Fitting a nanobody to holo-[acyl-carrier-protein] synthase

How does a protein cover a patch of beta sheet where greasy side chains lie beside charged and polar ones? Burying hydrocarbon is favorable, but a polar group stripped of water needs a new partner. This site on holo-[acyl-carrier-protein] synthase from a Syntrophomonadaceae bacterium makes both demands.

The target sequence: MIGIDLIEIERLKAAMLRTGRFKTRVFTPDEISYCESKANPYQSFAARFAAREAFRKLHPSFTAGIQYHEVEVAVGPEGRPFFKLHGEALVRVEKLNIGHIDLSLSHAGDYAMAAAVAVVEYKGG

The starting nanobody: EVQLVESGGGLVRAGGSLRLSCAASLRSSSLSILLMGWFRQDPGKEREFVAAIVWVDGSTSYPDSVKGRFTISKDNARNAVYLQMNNLKPEDTAVYYCAVIIRDRRARKISLYWGQGTQVTVSS

Backbone model:
């Protein structure tokens, strides 16, 4: 299962500035804290929005009924991003027997991108 | 290991056309292409996204600045991507970089690789 998304950083920035609640509706408090600590916060916000869109593209059952906060992007040791899933997102991933989702974030110039690869794993019950 | 070989750049008059090529050499069977694309850069400026194609389904993405003029395509057998650039303008002058997103199944890692760049110059 593969999901990839690219987003124009300025388009996301404009949406965030136009709608005051966009930031808190889409991103978790931990994500906001992380992104705002960066020299260019909108690159980091755009990558995390692209990650949510990449997640939705992994499987048709992810396209609706999952809240933005349920697909949190966390940062591990050494700066490696990963999904920290909550609520319905976690339930559906488990129902599909997805054992692991590899996540990569990048940006180049005016675009941010995310790639997600889900590996299905049968656990026997 | 991944190697990218770019070609097709050069000098062309405004209104002309060029076709860029990029082939990926994958040295391990654990590697697979997820996405290939093109970025461009003027000296002293940030890289600008130009085009991308998702390997599994062939879907494409373009910014408004090139939409309708540039077309990306792929060749699965050659692990190659092509950028057809039509109706070129002086503003399209830049170094064009091929980019590829590669999954390594053995390492469980996704990585972005860049080509060396090829110069495109559009004279008025």
């Amino acid at each position: 299962m593969i999901g990839i998304d690219l987003i124009e950083i300025e388009r996301l920035k404009a949406a965030m500035l136009r709608t005051g609640r966009f930031k808190t509706r889409v991103f978790t408090p931990d994500e906001i804290s992380y992104c705002e600590s960066k020299a260019n916060p909108y690159q980091s916000f755009a990558a995390r929005f692209a990650a949510r869109e990449a997640f939705r593209k992994l499987h048709p059952s992810f396209t609706a009924g999952i809240q933005y906060h349920e697909v949190e992007v966390a940062v591990g040791p050494e700066g490696r991003p990963f999904f920290k899933l909550h609520g319905e997102a976690l339930v559906r991933v488990e129902k599909l027997n997805i054992g692991h989702i590899d996540l990569s974030l990048s940006h180049a110039g005016d675009y941010a991108m995310a790639a997600a690869v889900a590996v299905v794993e049968y656990k026997g019950g | 290991e991944v190697q990218l070989v770019e070609s097709g750049g050069g000098l062309v008059r405004a209104g002309g056309s060029l076709r860029l090529s990029c082939a990926a050499s994958l040295r391990s069977s654990s590697l697979s292409i997820l996405l290939m694309g093109w970025f461009r850069q003027d000296p002293g400026k940030e890289r600008e996204f130009v085009a991308a194609i998702v390997w599994v389904d062939g879907s494409t993405s373009y910014p408004d600045s090139v939409k309708g003029r540039f077309t990306i395509s792929k060749d699965n057998a050659r692990n190659a991507v092509y950028l057809q650039m039509n109706n070129l303008k002086p503003e399209d002058t830049a170094v064009y970089y091929c980019a590829v997103i590669i999954r390594d199944r053995r390492a469980r890692k996704i990585s972005l690789y860049w080509g060396q760049g090829t110069q495109v110059t559009v004279s008025s």

Every structure and change in binding here comes from a computational model, and none is measured. Residues are numbered sequentially along each chain, not by an antibody scheme. All substitutions are in the binding loops of the nanobody, CDR1 to CDR3, and each mutant is made from the current lead, the best design so far.

Problem: What happens when CDR3 takes isoleucine 101 to phenylalanine and arginine 103 to lysine?

Solution: Predicted affinity falls. Binder Arg103 forms a salt bridge with target Asp102 and rests against target Val117, while binder Ile101 grazes target Ala115. Lysine keeps the charge, but the mutant cannot be placed reliably, so the cause stays open.

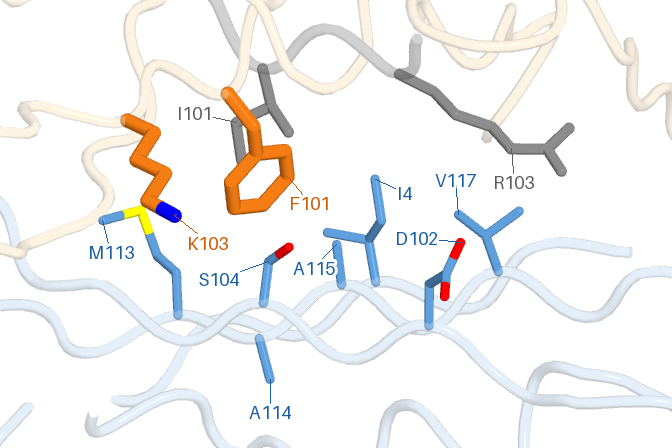
Isoleucine 101 to phenylalanine and arginine 103 to lysine, with old side chains gray, new ones orange, and target residues including Asp102, Ala115 and Val117 blue. Throughout, dashed lines are the polar contacts of just the one model drawn; the text counts only contacts that most of the models share.

Problem: How about leucine 35 to arginine in CDR1, with isoleucine 101 to valine?

Solution: This is a predicted loss. Binder Leu35 lies against Ile4 on a target strand. The new geometry is uncertain, though a charge plausibly suits that hydrocarbon neighbor poorly.

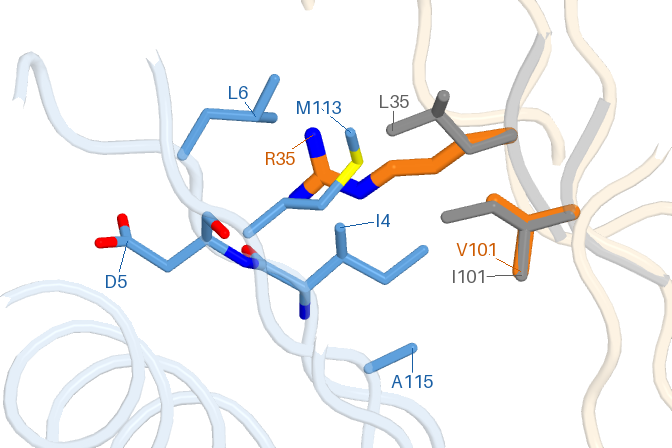
Leucine 35 to arginine and isoleucine 101 to valine, overlaid on the earlier pose near target Ile4 and Ala115.

Problem: What follows from leucine 35 to isoleucine and, in CDR3, arginine 108 to lysine?

Solution: Predicted binding is reduced. Binder Arg108 both hydrogen bonds to target His100 and leans on it. No dependable structure emerges, but since greasiness and charge are conserved, shape or hydrogen bonding may matter at either position.

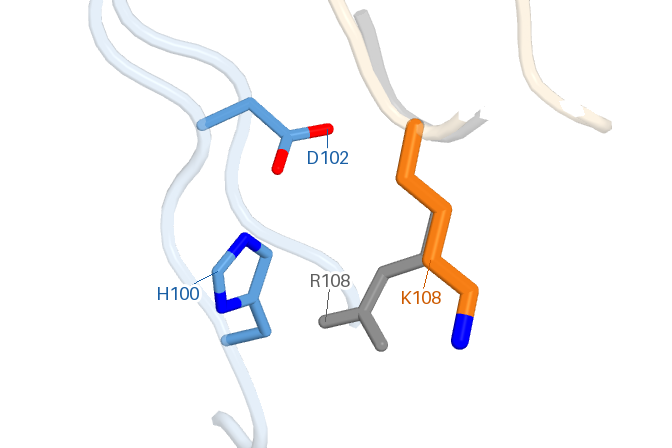
Arginine 108 to lysine, overlaid on the earlier pose beside target His100 and Asp102.

Problem: And if the substitutions are leucine 35 to glycine and arginine 108 to serine?

Solution: The mutant is inferior by the score. Such small residues probably cannot reach target Ile4 and His100 as the originals do, although their placement is unresolved.

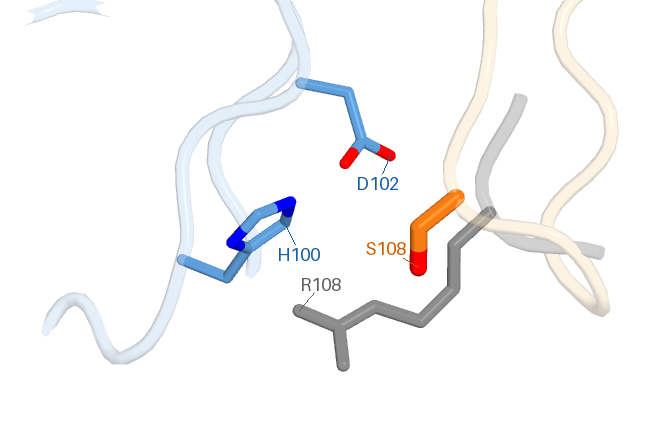
Arginine 108 to serine, superimposed on the earlier pose with target His100 and Asp102.

Problem: What comes of pairing arginine 103 to serine with arginine 108 to lysine?

Solution: It is less likely to bind, by the model. The new contacts are unknown, but neutral serine cannot keep the salt bridge to target Asp102, and lysine lacks arginine's flat head to offer target His100.

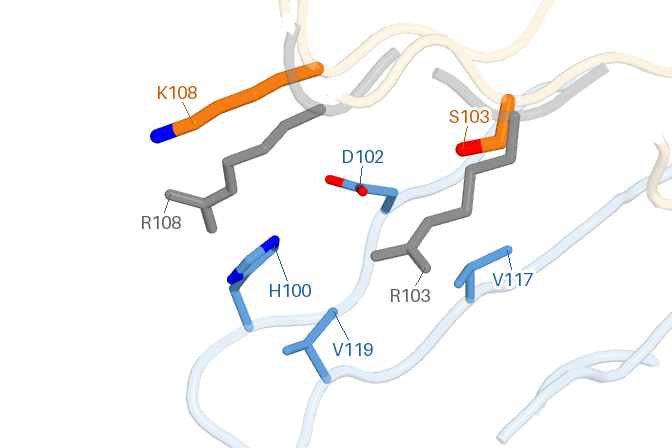
Arginine 103 to serine and arginine 108 to lysine near target His100, Asp102 and Val117.

Problem: How does CDR1 respond to leucine 34 to phenylalanine and leucine 35 to valine?

Solution: Predicted affinity drops, and the starting design remains the current lead. Binder Leu34 touches target Ile2 and Val117, and its neighbor covers target Ile4. Both replacements are hydrophobic, which suggests that fit matters too, though no trustworthy pose confirms it.

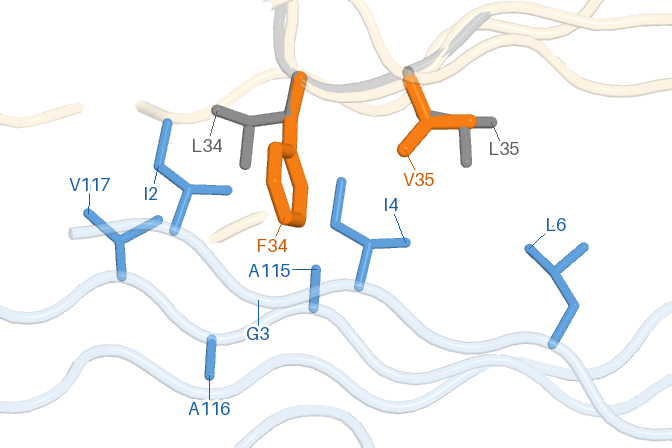
Leucine 34 to phenylalanine and leucine 35 to valine, laid over the earlier pose near target Ile2, Ile4 and Val117.

Problem: What do isoleucine 102 to threonine and leucine 112 to glutamate do in CDR3?

Solution: They bring a predicted gain, and both enter the current lead. Binder position 102 has no steady target contact before or after, and binder position 112 only brushes target Ser106 either way. Elsewhere, binder Ile101 gains packing against target Met113. More polar side chains may help the loop settle, but their own contacts do not explain the gain.

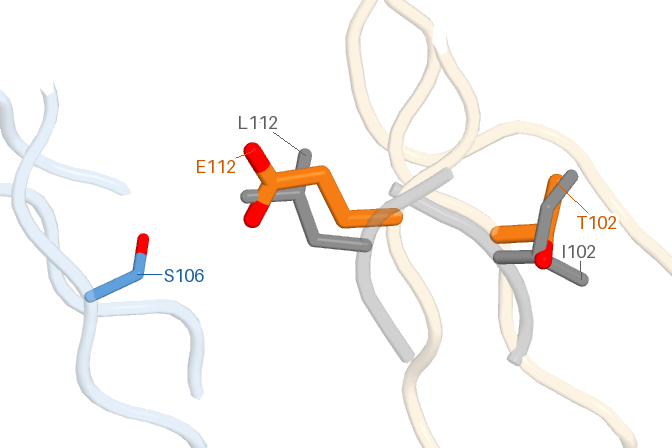
Isoleucine 102 to threonine and leucine 112 to glutamate, with target Ser106.

Problem: What is the effect of leucine 34 to proline with arginine 108 to leucine?

Solution: The predicted loss is large. In the current lead, binder Arg108 holds target His100, makes a backbone hydrogen bond with target Arg80 and forms a salt bridge with target Asp102. A leucine side chain offers no polar bonds, and proline may distort CDR1, though the mutant's arrangement is uncertain.

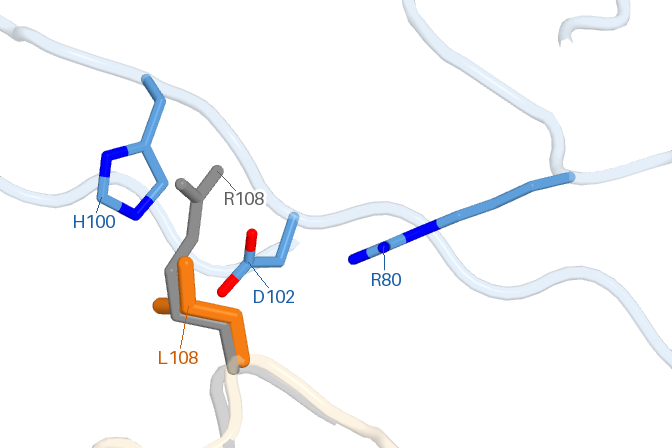
Arginine 108 to leucine, overlaid on the earlier pose with target Arg80, His100 and Asp102.

Problem: Where do arginine 108 to histidine and glutamate 112 to serine take us?

Solution: Predicted binding is reduced. Histidine is shorter than arginine and mostly neutral, so it probably pairs less well with target Asp102. Without a reliable complex, a share for the serine cannot be excluded.

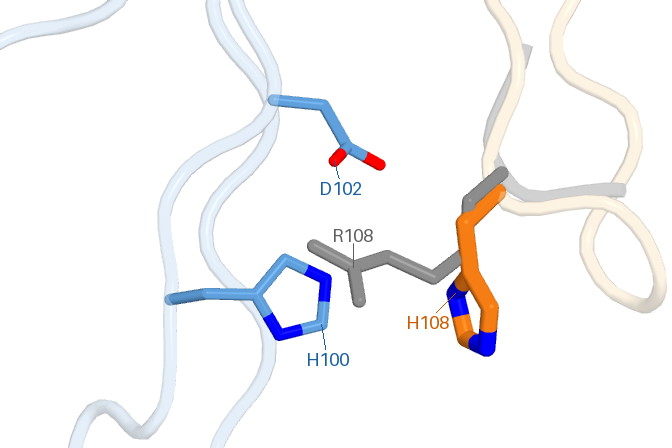
Arginine 108 to histidine beside target His100 and Asp102.

Problem: What about arginine 103 to tyrosine and arginine 105 to serine, both in CDR3?

Solution: Predicted affinity rises sharply, and this mutant becomes the current lead. Binder Tyr103 replaces the salt bridge to target Asp102 with a hydrogen bond and packing, while keeping contact with target Val117. A ring tipped with a hydroxyl seems well matched to an acid beside a greasy patch. Binder position 105 makes no steady contact in either form, but the two substitutions arrive together, so neither earns sole credit.

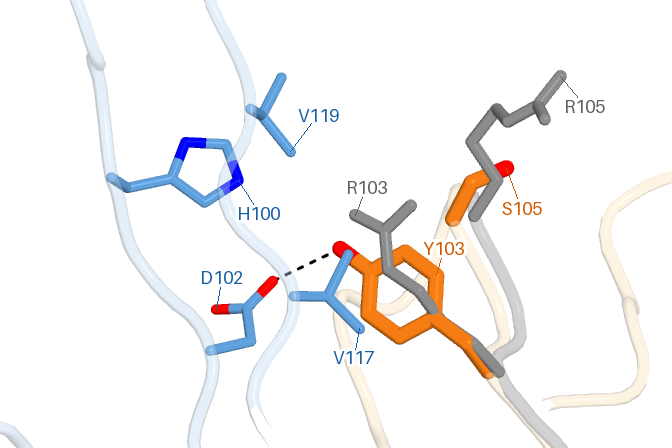
Arginine 103 to tyrosine and arginine 105 to serine, with target Asp102 and Val117.

Problem: How does a mutant with leucine 34 to phenylalanine and tyrosine 103 to methionine fare?

Solution: It is far inferior by the score. Methionine lacks the hydroxyl for target Asp102, and phenylalanine may crowd target Ile2 and Val117. The model settles on no clear pose to test either idea.

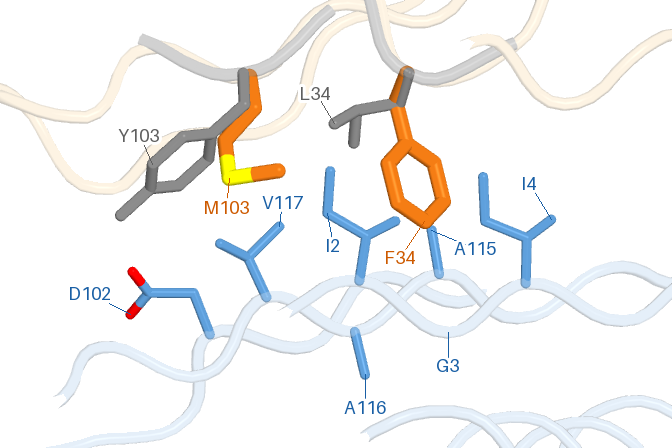
Leucine 34 to phenylalanine and tyrosine 103 to methionine, overlaid on the earlier pose near target Ile2, Asp102 and Val117.

Problem: What if alanine 52 to glycine in CDR2 accompanies tyrosine 103 to aspartate?

Solution: Predicted binding is greatly reduced. Binder Ala52 only skims target Leu6, so it has little contact to lose. Aspartate might repel target Asp102, although its position is not established.

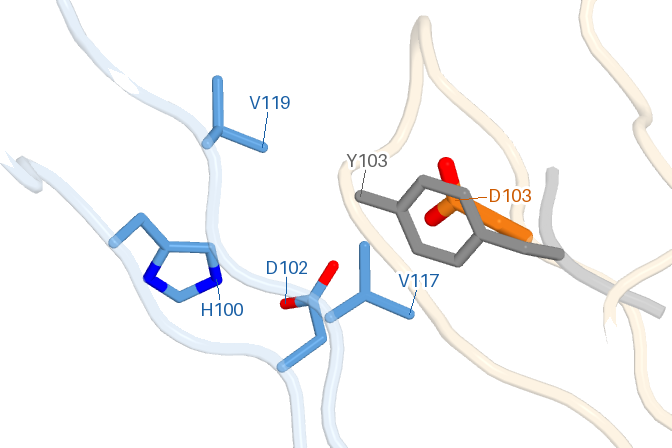
Tyrosine 103 to aspartate near target Asp102 and Val117.

Problem: What results from leucine 34 to histidine plus valine 56 to tyrosine in CDR2?

Solution: Predicted affinity falls steeply. Binder Tyr56 packs against target Ile2 and hydrogen bonds to its backbone, where valine has no steady contact. However, binder His34 keeps only target Ile2, losing Val117, and binder Val54 lets go of target Ile4. The lost hydrophobic packing appears to outweigh the additions.

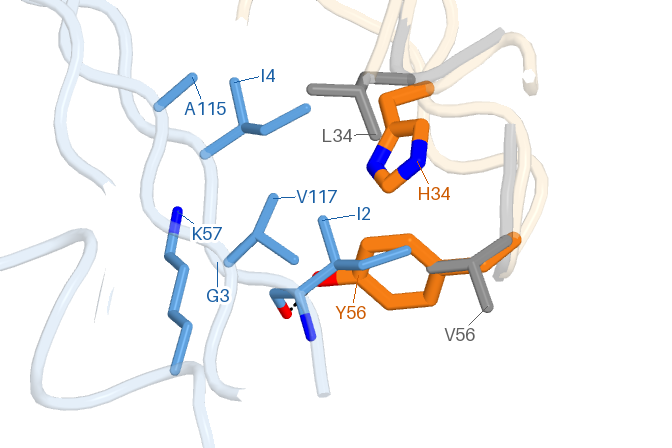
Leucine 34 to histidine and valine 56 to tyrosine among target Ile2, Ile4 and Val117.

Problem: And leucine 34 to serine with valine 56 to proline?

Solution: This mutant is much less likely to bind, by the model. Both new residues touch target Ile2, binder Glu46 meets target Gly109, and binder Glu112 hydrogen bonds to target Ser106. Yet binder positions 34 and 54 again lose target Val117 and Ile4, respectively, suggesting that those contacts are hard to replace.

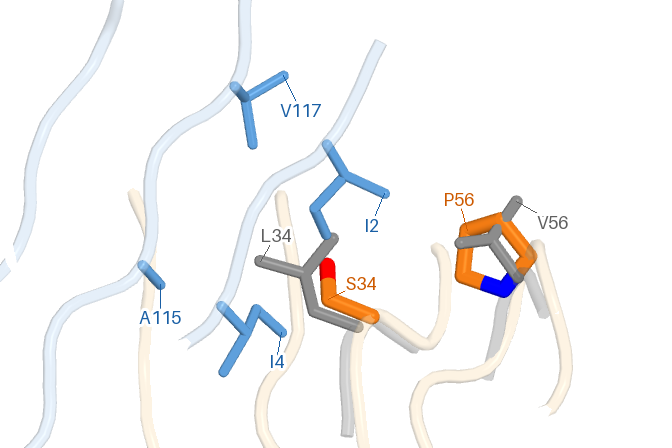
Leucine 34 to serine and valine 56 to proline near target Ile2, Ile4 and Val117.

Problem: What should we expect of leucine 34 to tryptophan and tyrosine 103 to asparagine?

Solution: A large predicted loss follows. Tryptophan may be too bulky beside target Ile2, and asparagine too short to span target Asp102 and Val117. The modelled complex is too uncertain to say which.

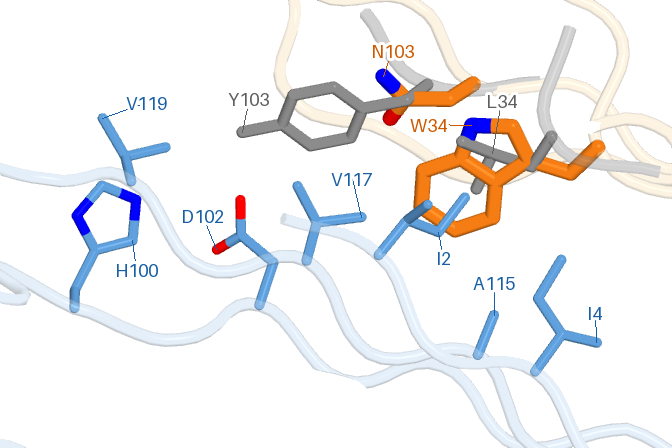
Leucine 34 to tryptophan and tyrosine 103 to asparagine with target Ile2, Asp102 and Val117.

Problem: How do tyrosine 103 to glycine and arginine 108 to histidine work together?

Solution: Predicted binding is much reduced. Both original residues engage target Asp102, so the mutant probably weakens that grip from two sides, though its own contacts cannot be assigned.

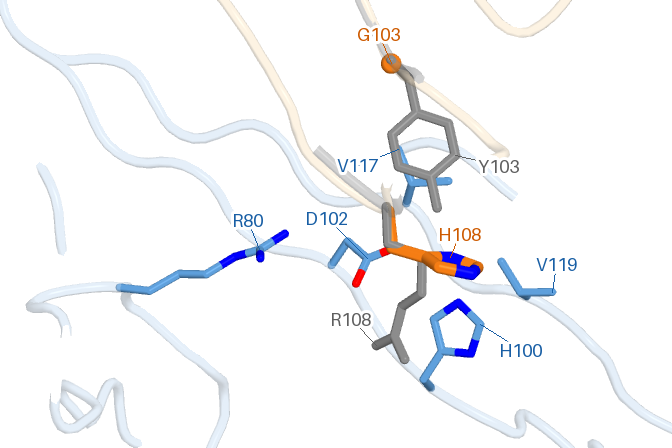
Tyrosine 103 to glycine and arginine 108 to histidine, superimposed on the earlier pose near target Arg80, His100 and Asp102.

Problem: What is the verdict on isoleucine 101 to serine with tyrosine 103 to valine?

Solution: By the score, it is far inferior. No firm pose is available, but serine offers little hydrocarbon to target Met113, and the valine side chain cannot hydrogen bond to target Asp102.

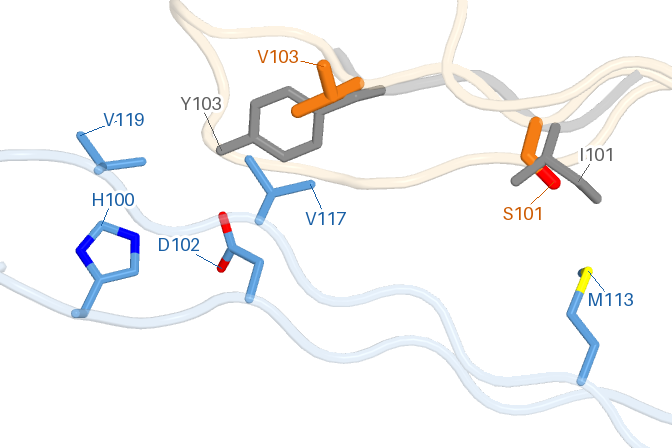
Isoleucine 101 to serine and tyrosine 103 to valine near target Asp102, Met113 and Val117.

Problem: What happens with valine 54 to aspartate in CDR2 and glutamate 112 to leucine?

Solution: Predicted affinity falls, and neither is kept. Binder Asp54 loses valine's packing against target Ile4, plausibly because a carboxylate prefers water. The restored binder Leu112 grazes target Met113 instead of Ser106, and binder Glu46 gains contact with target Gly109. Either substitution could contribute to the loss.

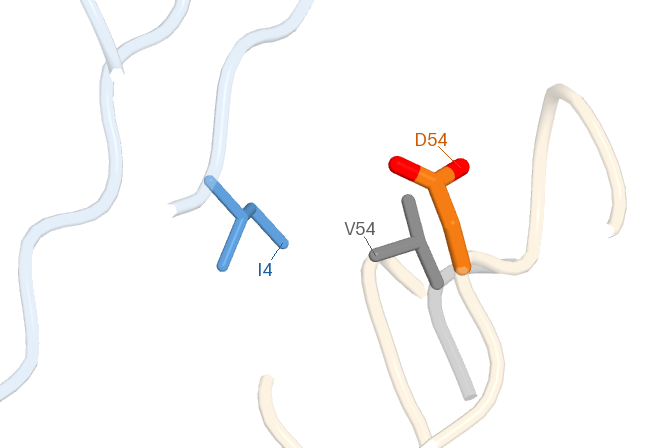
Valine 54 to aspartate beside target Ile4.

The best design overall carries isoleucine 102 to threonine, arginine 103 to tyrosine, arginine 105 to serine and leucine 112 to glutamate. Its predicted binding is greatly improved over the start, and its interface is modelled with confidence.

Its sequence: EVQLVESGGGLVRAGGSLRLSCAASLRSSSLSILLMGWFRQDPGKEREFVAAIVWVDGSTSYPDSVKGRFTISKDNARNAVYLQMNNLKPEDTAVYYCAVITYDSRARKISEYWGQGTQVTVSS

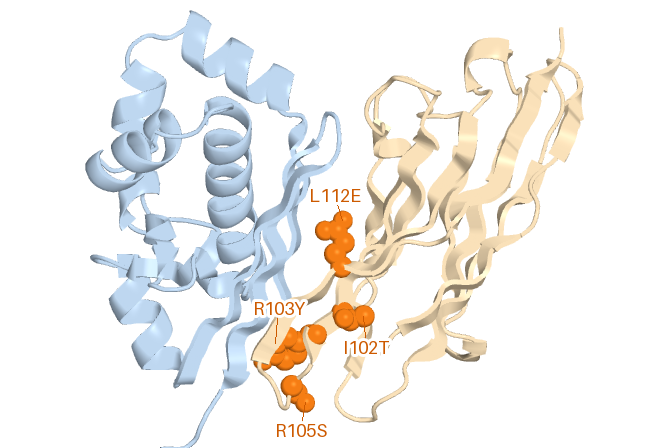
The whole final complex, with the target pale blue, the binder pale orange and the side chains that differ from the start as orange spheres.

What, then, does this target want? On its hydrophobic strands, the predictions favor medium-sized aliphatic side chains: binder Leu34 against target Ile2 and Val117, binder Leu35 and Val54 against target Ile4, and binder Ile101 against target Met113. Around target Asp102, they favor residues that both pack and hydrogen bond, namely binder Tyr103 and Arg108, with the arginine also supplying a positive charge and reaching target His100 and Arg80. Polar residues are favored at binder positions 102, 105 and 112, which make little or no contact.

Other modelled contacts go untested. Binder Ile110 lies on target Leu103, Ser104 and Ala115. In the binder framework, Phe39 covers target Ala108, Phe49 covers target Leu6 and Tyr111, and Asp64 forms a salt bridge with target Arg11.

Because every mutant pairs two substitutions, preferences at single positions remain inferences. With that caution, the predictions argue against reshaping the two CDR1 leucines, putting charge against target Ile4, replacing binder Tyr103 or Arg108, or trading the packing on target Ile4 and Val117 for new contacts elsewhere.